# Side-chain substitutions in a nanobody directed at a cold-shock domain

The surface covered by the binder lay mainly across the β-strands and adjoining loops of the target, a cold-shock domain (CSD)-containing protein. Exposed aromatic side chains lined the strands, and lysines and aspartates bordered them.

Target sequence: MSQRVRGTVKWFNGDKGYGFITQENGPDLFVHYSEIRGSGFRTLNEGDKVEFEITEGKKGKQASGVVVIQ

Starting nanobody (VHH) sequence: QLQLQESGPGLVKPSETLSLTCTVSGGSSSSYYLHDGWIRQPPGKGLEWIGDIIAYEYTKYNPSLENRVTISVDTSKNQFSLKLSSVTAADTAVYYCARQGYDLRTGKPTDVRGQGTLVTVSS

Co-folded model of the target and the binder:
């Protein structure tokens, strides 16, 4: 079972389609827009509170299944 | 310090596939390198973005070229590649590989480009 983690969006660039999430204990995590859940545009805003899984991508750990919670 | 070196044939026949490899060496531990990409400069013209592969898996291509372009990465060899199919004389250019990253402390971009390699499309 995957464990869900909480964090805060550090920045997200809608034109490039990715950004970074600050987590409490660990390095900032890369997030690609394809991992954002929800209707409408797959984007995040600086300061959004999010919940996600940490998964292994080709460049290392990244945030997956990202849901905005605040 | 990060260094990029293009390699591949300098002469390609029309209708064939242009294939280039960029070999990456060095790097900074304070930078997070996300974009591996290709640009080109046709004779007497400005730089044209071809495409990027982001985080070794997410590709984005110039819409004018996207039906002919493939960018891929081989992490075991520290290399990434360009394939451009069905070439014509219009594809004659100096091709540059590039790597873009961010300094995670400052958030500022860091960019490195290779020396460039001329590829001529001719019979």
């Amino acid at each position: 079972m995957s464990q869900r983690v909480r964090g805060t969006v550090k920045w997200f660039n809608g034109d490039k389609g990715y950004g970074f999430i600050t987590q409490e204990n660990g390095p900032d995590l890369f997030v690609h827009y394809s991992e954002i859940r929800g209707s409408g545009f797959r984007t995040l805003n600086e300061g959004d509170k999010v919940e996600f899984e940490i998964t292994e991508g080709k460049k290392g750990k990244q945030a997956s299944g990202v849901v905005v919670i605040q | 310090q990060l260094q990029l070196q293009e390699s591949g044939p300098g002469l390609v026949k029309p209708s064939e596939t242009l294939s280039l490899t960029c070999t990456v060496s060095g790097g900074s531990s304070s930078s997070y390198y996300l974009h591996d990409g290709w640009i080109r400069q046709p004779p007497g013209k400005g730089l044209e973005w071809i495409g990027d592969i982001i985080a070794y898996e997410y590709t984005k291509y110039n819409p004018s070229l996207e039906n002919r372009v493939t960018i891929s990465v081989d992490t075991s060899k520290n290399q990434f590649s360009l394939k451009l199919s069905s070439v014509t004389a219009a594809d004659t250019a100096v091709y540059y590989c590039a790597r873009q990253g961010y300094d995670l402390r400052t958030g500022k971009p860091t960019d490195v480009r290779g020396q460039g390699t001329l590829v001529t499309v001719s019979s």

Residues are numbered sequentially along each chain, not by an antibody convention. The target's aromatic patch comprised W11, Y18, F20, F30 and H32, with K16, D28, K58 and K59 in the surrounding loops. All structures and binding outcomes described here are predictions, unsupported by experimental measurement. Each mutant was made from and compared with the running best, initially the starting design, which could not be placed reliably on the target.

## 1. Y32V

Y32V was predicted to leave the binder about as potent at binding the target as the running best. A small, branched hydrophobic side chain replaced an aromatic ring in CDR1. The binding mode was uncertain with either residue, so no contacts could be assigned, and the substitution was not kept.

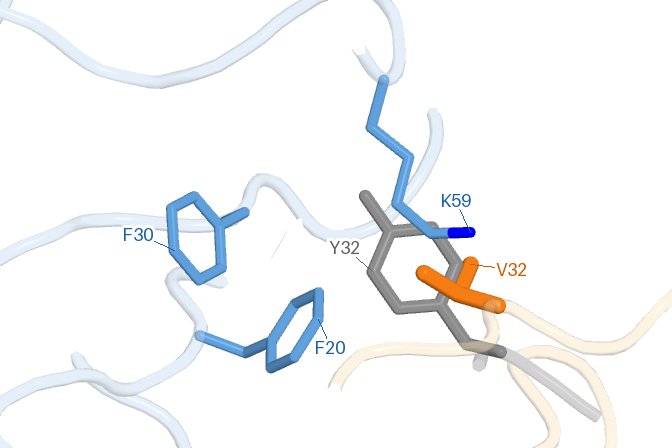
Y32V is shown with target F20, F30 and K59, with the old side chain in gray, the new one in orange and target residues in blue. Dashes in these pictures mark polar contacts in a single prediction; the text counts only contacts that most of the models share.

## 2. Y102K

In the Y102K mutant, the modelled interaction with the target was weakened. Neither design had a dependable placement to explain this. Losing a CDR3 ring or bringing positive charge toward a lysine-rich surface may have been responsible, and Y102 was retained.

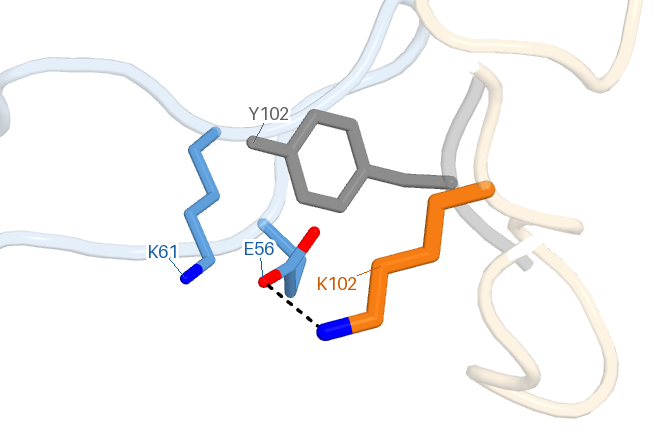
Y102K is shown with target E56 and K61, with the earlier binder superimposed on the mutant's pose.

## 3. Y58T

The sequence containing Y58T was predicted to bind the target more loosely. Threonine preserved a hydroxyl at this CDR2 position but lacked the ring and reach of tyrosine, either of which may have mattered. The complex remained too uncertain to say more, and the mutant was set aside.

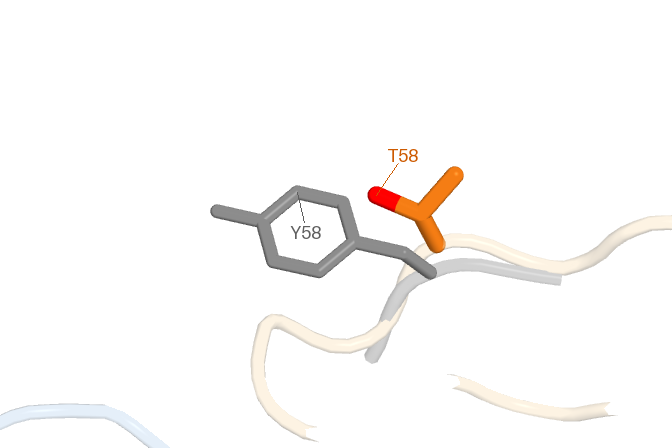
Y58T is shown with the earlier binder superimposed on the mutant's pose and no target residue near enough to draw.

## 4. Y58R

After Y58R, the binder was expected to hold the target less tightly, and Y58 stayed. Again, no reliable contacts were available. Since both a short polar residue and a long cationic one fell below tyrosine, length alone seemed unlikely to satisfy this position.

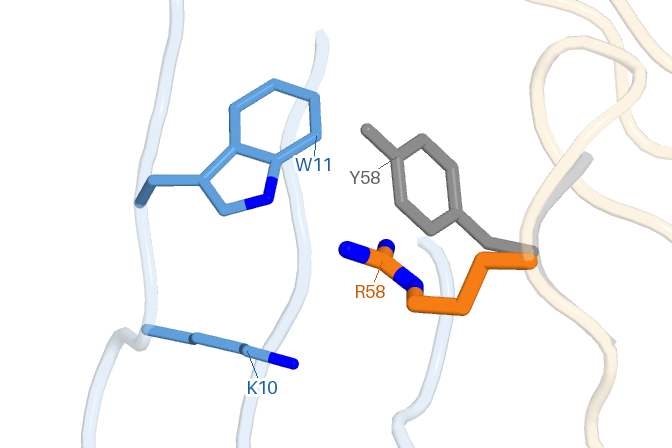
Y58R is shown with target K10 and W11, with the earlier binder superimposed on the mutant's pose.

## 5. L34D

In silico, the affinity of the L34D mutant declined relative to the running best. A carboxylate in place of this CDR1 leucine could have disturbed hydrophobic packing, within the binder or against the target, but the unresolved binding mode left the cause open. Leucine was retained.

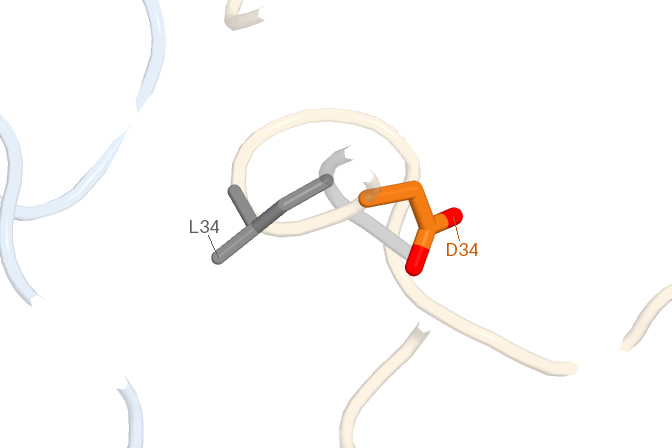
L34D is shown with the earlier binder superimposed on the mutant's pose and no target residue within drawing range.

## 6. Y56E

Y56E left the binder's predicted potency of binding roughly unchanged. Exchanging this CDR2 ring for a flexible acidic side chain did not settle how the binder sat on the target. The starting design remained the running best.

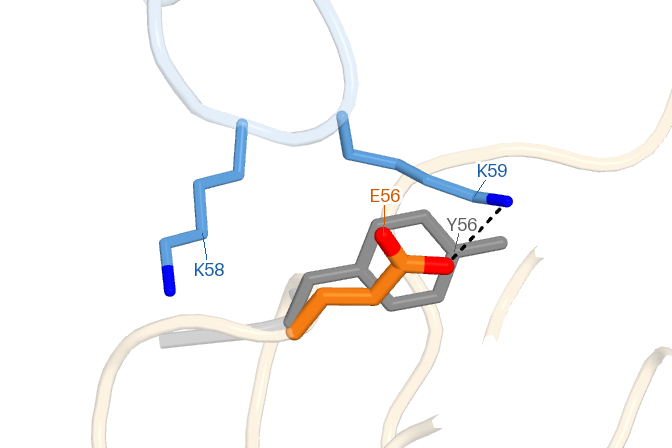
Y56E is shown with target K58 and K59.

## 7. Y32T

In the Y32T mutant, the computed interaction with the target was strengthened, and this sequence became the running best. The binder now adopted a well-defined position, in which the backbone of T32 formed a hydrogen bond to target K59.

A backbone contact did not itself explain the preference for threonine. Valine has nearly the same shape and had made little difference, which suggested that the threonine hydroxyl mattered, perhaps by favoring a suitable CDR1 conformation.

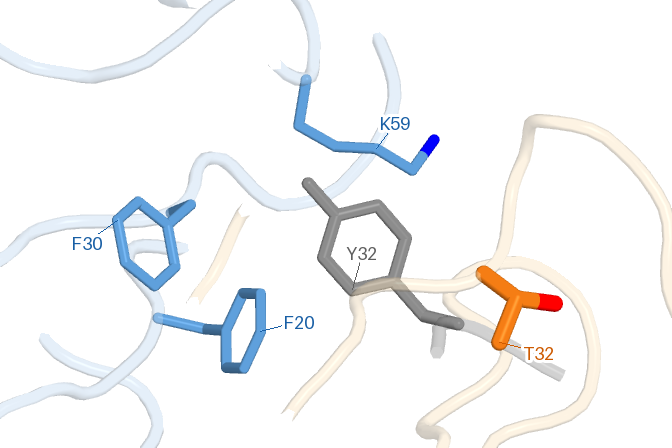
Y32T is shown with target F20, F30 and K59.

## 8. Y56N

The sequence containing Y56N bound more loosely in the prediction and was not carried forward. In the running best, Y56 rested against target K58 and K59, whereas the mutant could no longer be placed reliably. An aromatic ring can lie along the hydrocarbon portion of a lysine, and the small, polar asparagine probably offered too little comparable surface.

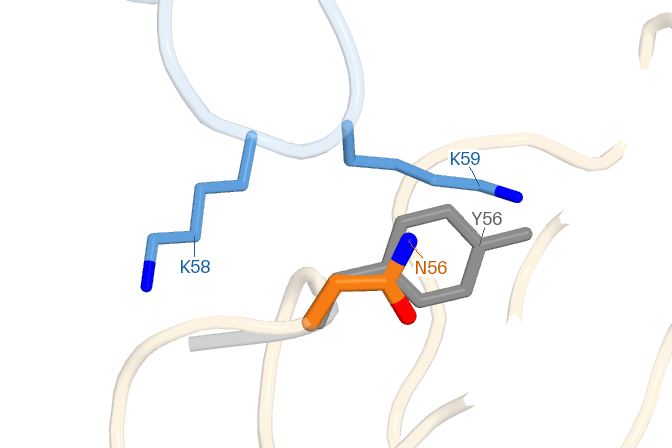
Y56N is shown with target K58 and K59.

## 9. Y56G

After Y56G, the binder was expected to bind far more loosely, and Y56 was again retained. Glycine removed the side chain that had met target K58 and K59, and the binding mode became uncertain. Added loop flexibility may have compounded the loss. Glutamate had been tolerated here, possibly because its charge suited the lysines, although that comparison involved a design with no defined interface to lose.

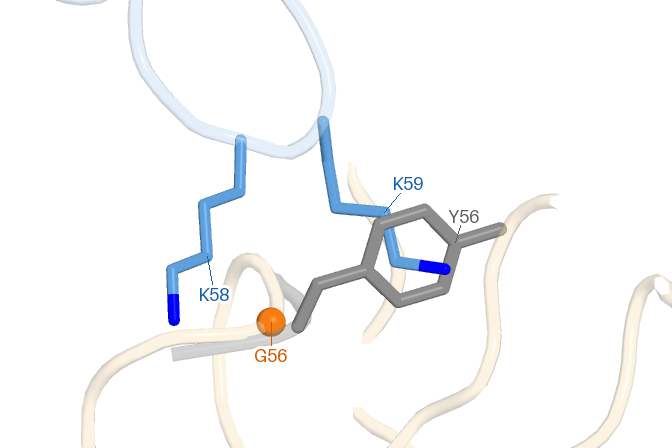
Y56G is shown with target K58 and K59.

## 10. Y33D

The computed affinity of the Y33D mutant fell below that of the running best, which was kept. Y33 in CDR1 had lain against target F20, F30 and K59 and hydrogen-bonded to the backbone of target K61. With aspartate, no dependable complex emerged, plausibly because a short, charged group is costly to bury against phenylalanines.

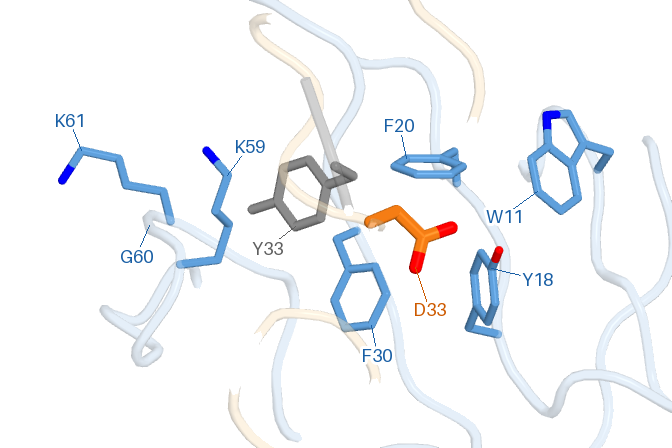
Y33D is superimposed on the earlier design's pose, among target residues including F20, F30, K59 and K61.

## 11. Y33R

Y33R was predicted to render the binder far less potent at binding the target and was discarded. The defined placement, with tyrosine against target F20 and F30, was again lost. Since charges of either sign were unfavorable, the site appeared to prefer a neutral ring, and nearby target lysines may have further penalized arginine.

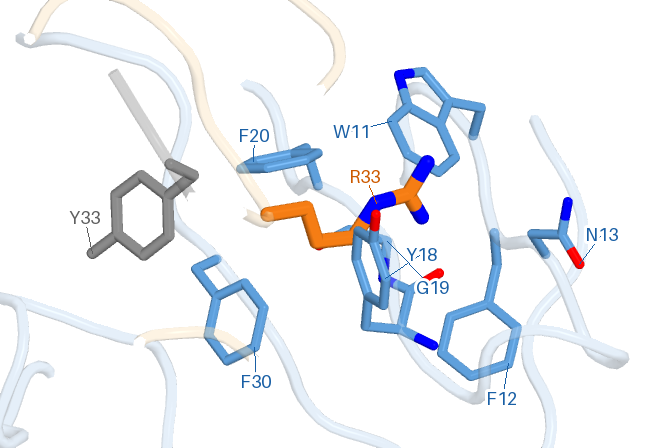
Y33R is superimposed on the earlier design's pose, among target residues including W11, Y18, F20 and F30.

## 12. H35D

In the H35D mutant, the predicted interaction was greatly strengthened. H35 in CDR1 had contacted target K16 and Y18 and formed a hydrogen bond to the latter. Aspartate preserved both the packing and the hydrogen bond with Y18 while forming a salt bridge to K16. The gain probably came from complementing the lysine's charge without sacrificing the neighboring contact. The running best now carried Y32T and H35D.

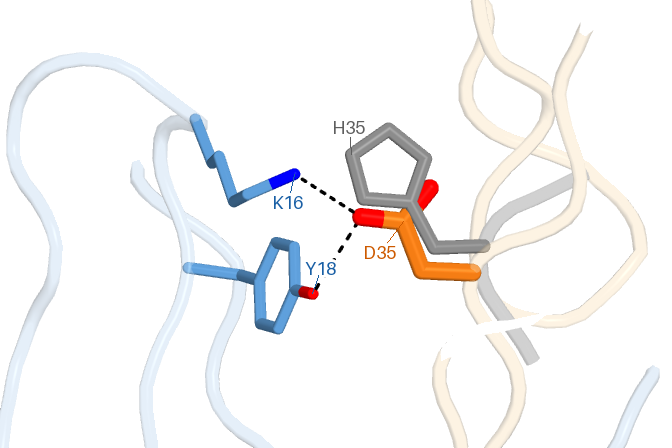
H35D is shown with target K16 and Y18.

## 13. L104T

The sequence containing L104T was computed to bind more tightly, and the substitution joined Y32T and H35D in the running best. At this CDR3 position, leucine and threonine both touched target F20 and D28 and made a main-chain hydrogen bond with the backbone of D28. The contacts therefore did not explain the gain, although a smaller, more polar residue may have been better suited beside the carboxylate.

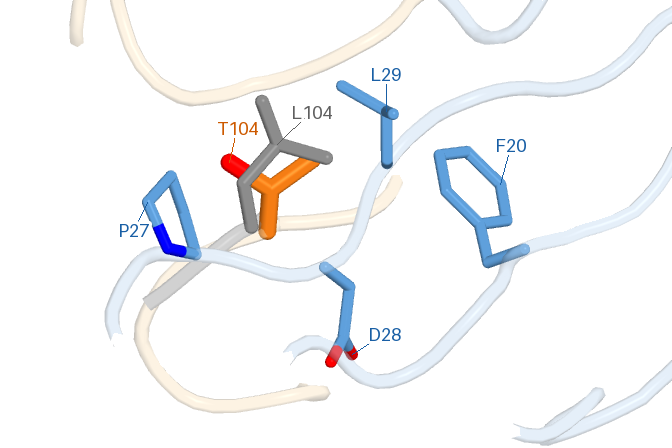
L104T is shown with target F20, P27, D28 and L29.

## 14. I54L

After I54L, much looser binding was predicted, and isoleucine was retained. I54 in CDR2 had sat against target Y18 and F30, whereas leucine met target K16 instead.

The changes extended into CDR1. Binder S30 and T32 lost their backbone hydrogen bonds to target K59, and Y33 lost contact with target F20. A new hydrogen bond from Y33 to target K59 and new contacts between L34 and target Y18 and F20 evidently did not compensate. Because leucine and isoleucine are isomers, the result pointed to a requirement for shape as well as hydrophobicity.

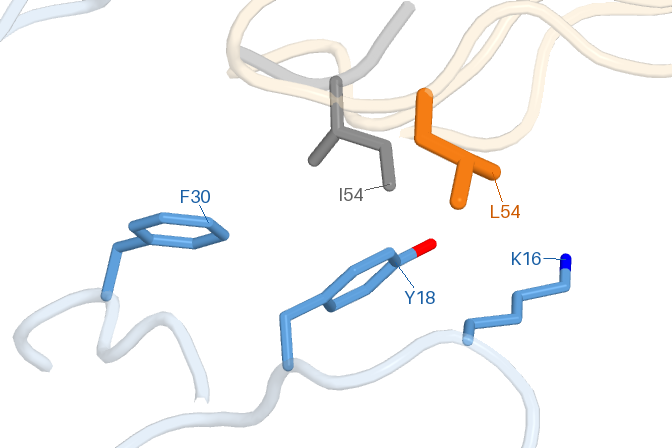
I54L is shown with target K16, Y18 and F30.

## 15. A55S

In silico, the affinity of the A55S mutant declined, leaving the running best unchanged. Both residues touched target F30 from CDR2, but in the mutant, binder Y33 lost its hydrogen bond to the backbone of target G60. The added hydroxyl may have been poorly accommodated against the phenyl ring and disturbed the neighboring tyrosine.

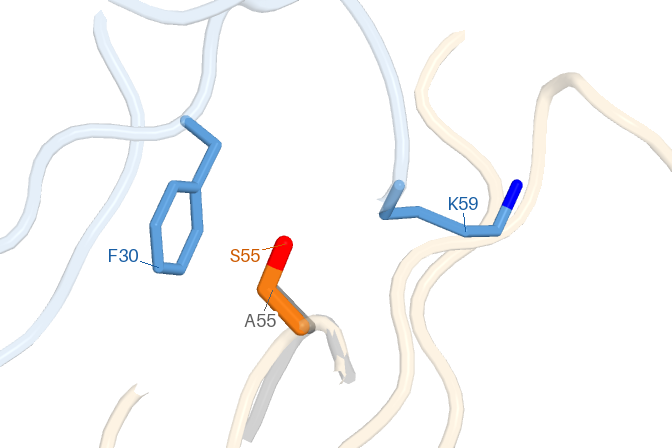
A55S is shown with target F30 and K59.

## 16. Y33F

Y33F lowered the binder's predicted potency of binding and was not adopted. Phenylalanine still met target F20 and F30 and also reached Y18, but it lost the contact with target K59 and the hydrogen bonds to the backbone of G60 and K61. Together with the charged replacements, this suggested that tyrosine contributed both a ring for the aromatic patch and a hydroxyl for the adjoining backbone.

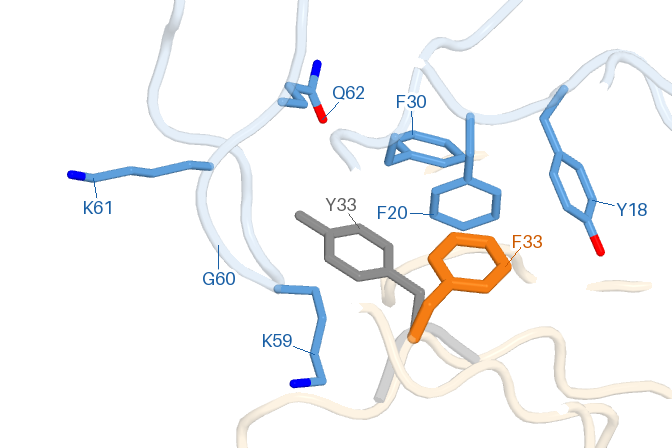
Y33F is shown with target Y18, F20, F30, K59, G60, K61 and Q62.

## 17. I54R

In the I54R mutant, the modelled interaction was severely weakened, and I54 stayed. Arginine gave up the contacts with target Y18 and F30 and lay against target K16, bringing like charges together, and the binder shifted on the target. As with leucine, binder L34 gained contacts with target Y18 and F20, while Y33 left F20 and the backbones of S30 and T32 lost their bonds to target K59. The shared pattern implicated loss of the isoleucine fit, with repulsion a possible additional cost.

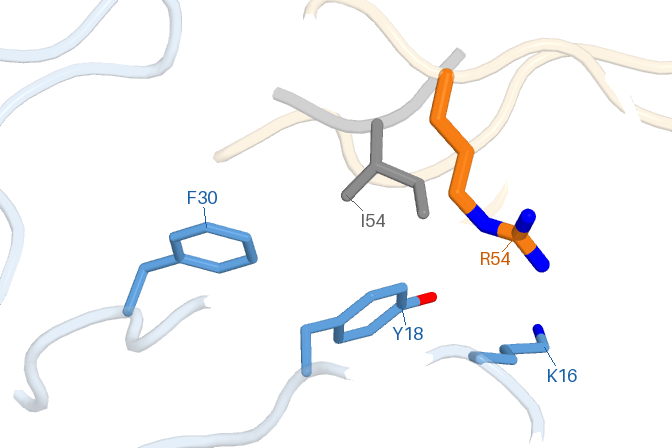
I54R is shown with target K16, Y18 and F30.

## 18. Y102H

After Y102H, the binder was expected to bind about as before, and the running best was not replaced. Y102 had hydrogen-bonded to target K10 and D28 and rested against W11, F20 and D28. Histidine kept the packing with target W11 and F20 and hydrogen-bonded to W11 and D28. Elsewhere, binder Y33 gained contact with target G60, while the T32 backbone bond and the L34 contact with target K59 disappeared. Given the earlier decline with lysine, a ring capable of hydrogen bonding may have been the useful feature.

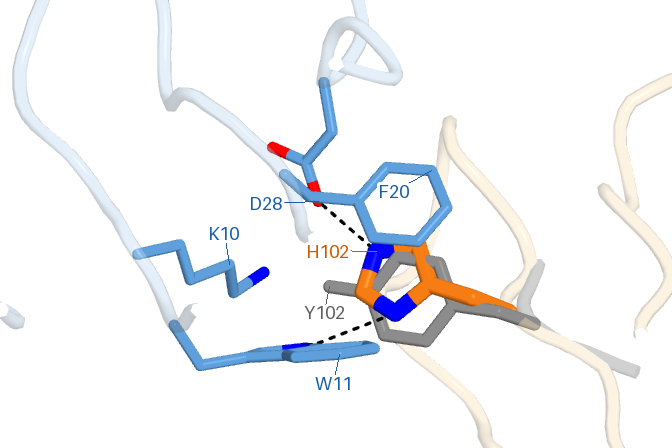
Y102H is shown with target K10, W11, F20 and D28.

## The final design and the preferences of the target

The best design overall combined Y32T, H35D and L104T. It had a confidently modelled interface and was predicted to bind far better than the starting nanobody.

Final sequence: QLQLQESGPGLVKPSETLSLTCTVSGGSSSSTYLDDGWIRQPPGKGLEWIGDIIAYEYTKYNPSLENRVTISVDTSKNQFSLKLSSVTAADTAVYYCARQGYDTRTGKPTDVRGQGTLVTVSS

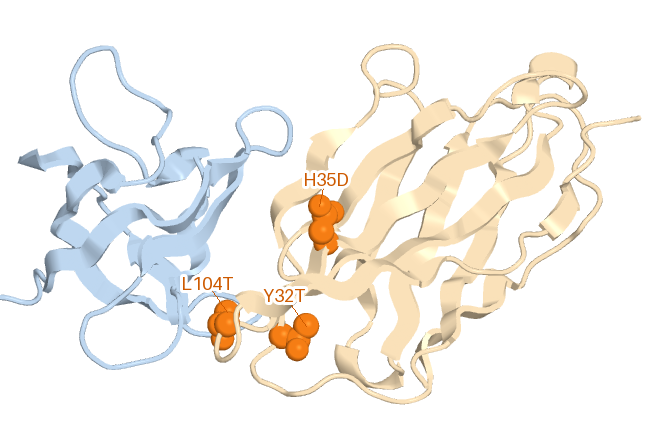
The final complex is shown with the target in pale blue, the binder in pale orange and the side chains that differ from the start as orange spheres.

The predictions favored a binder that covered the target's aromatic patch with closely fitting, uncharged side chains. These were tyrosine at position 33, which also bonded to the target backbone, isoleucine at 54 against target Y18 and F30, and alanine at 55 against F30. Either tyrosine or histidine served at 102, against target W11 and F20. Tyrosine was also favored at 56, alongside target K58 and K59, and at 58, where in the final complex it met target F30 and H32 and hydrogen-bonded to Q62.

Around this core, the predictions favored small polar residues: aspartate at binder position 35 to pair with target K16, and threonine at 32 and 104, for reasons that were less clear. They disfavored charge at 33, aspartate at 34, serine at 55, small neutral replacements at 56 and 58, and positive side chains at 54, 58 and 102. Even conservative changes within the core, such as removing the hydroxyl of Y33 or moving the branch point of I54, reduced predicted binding.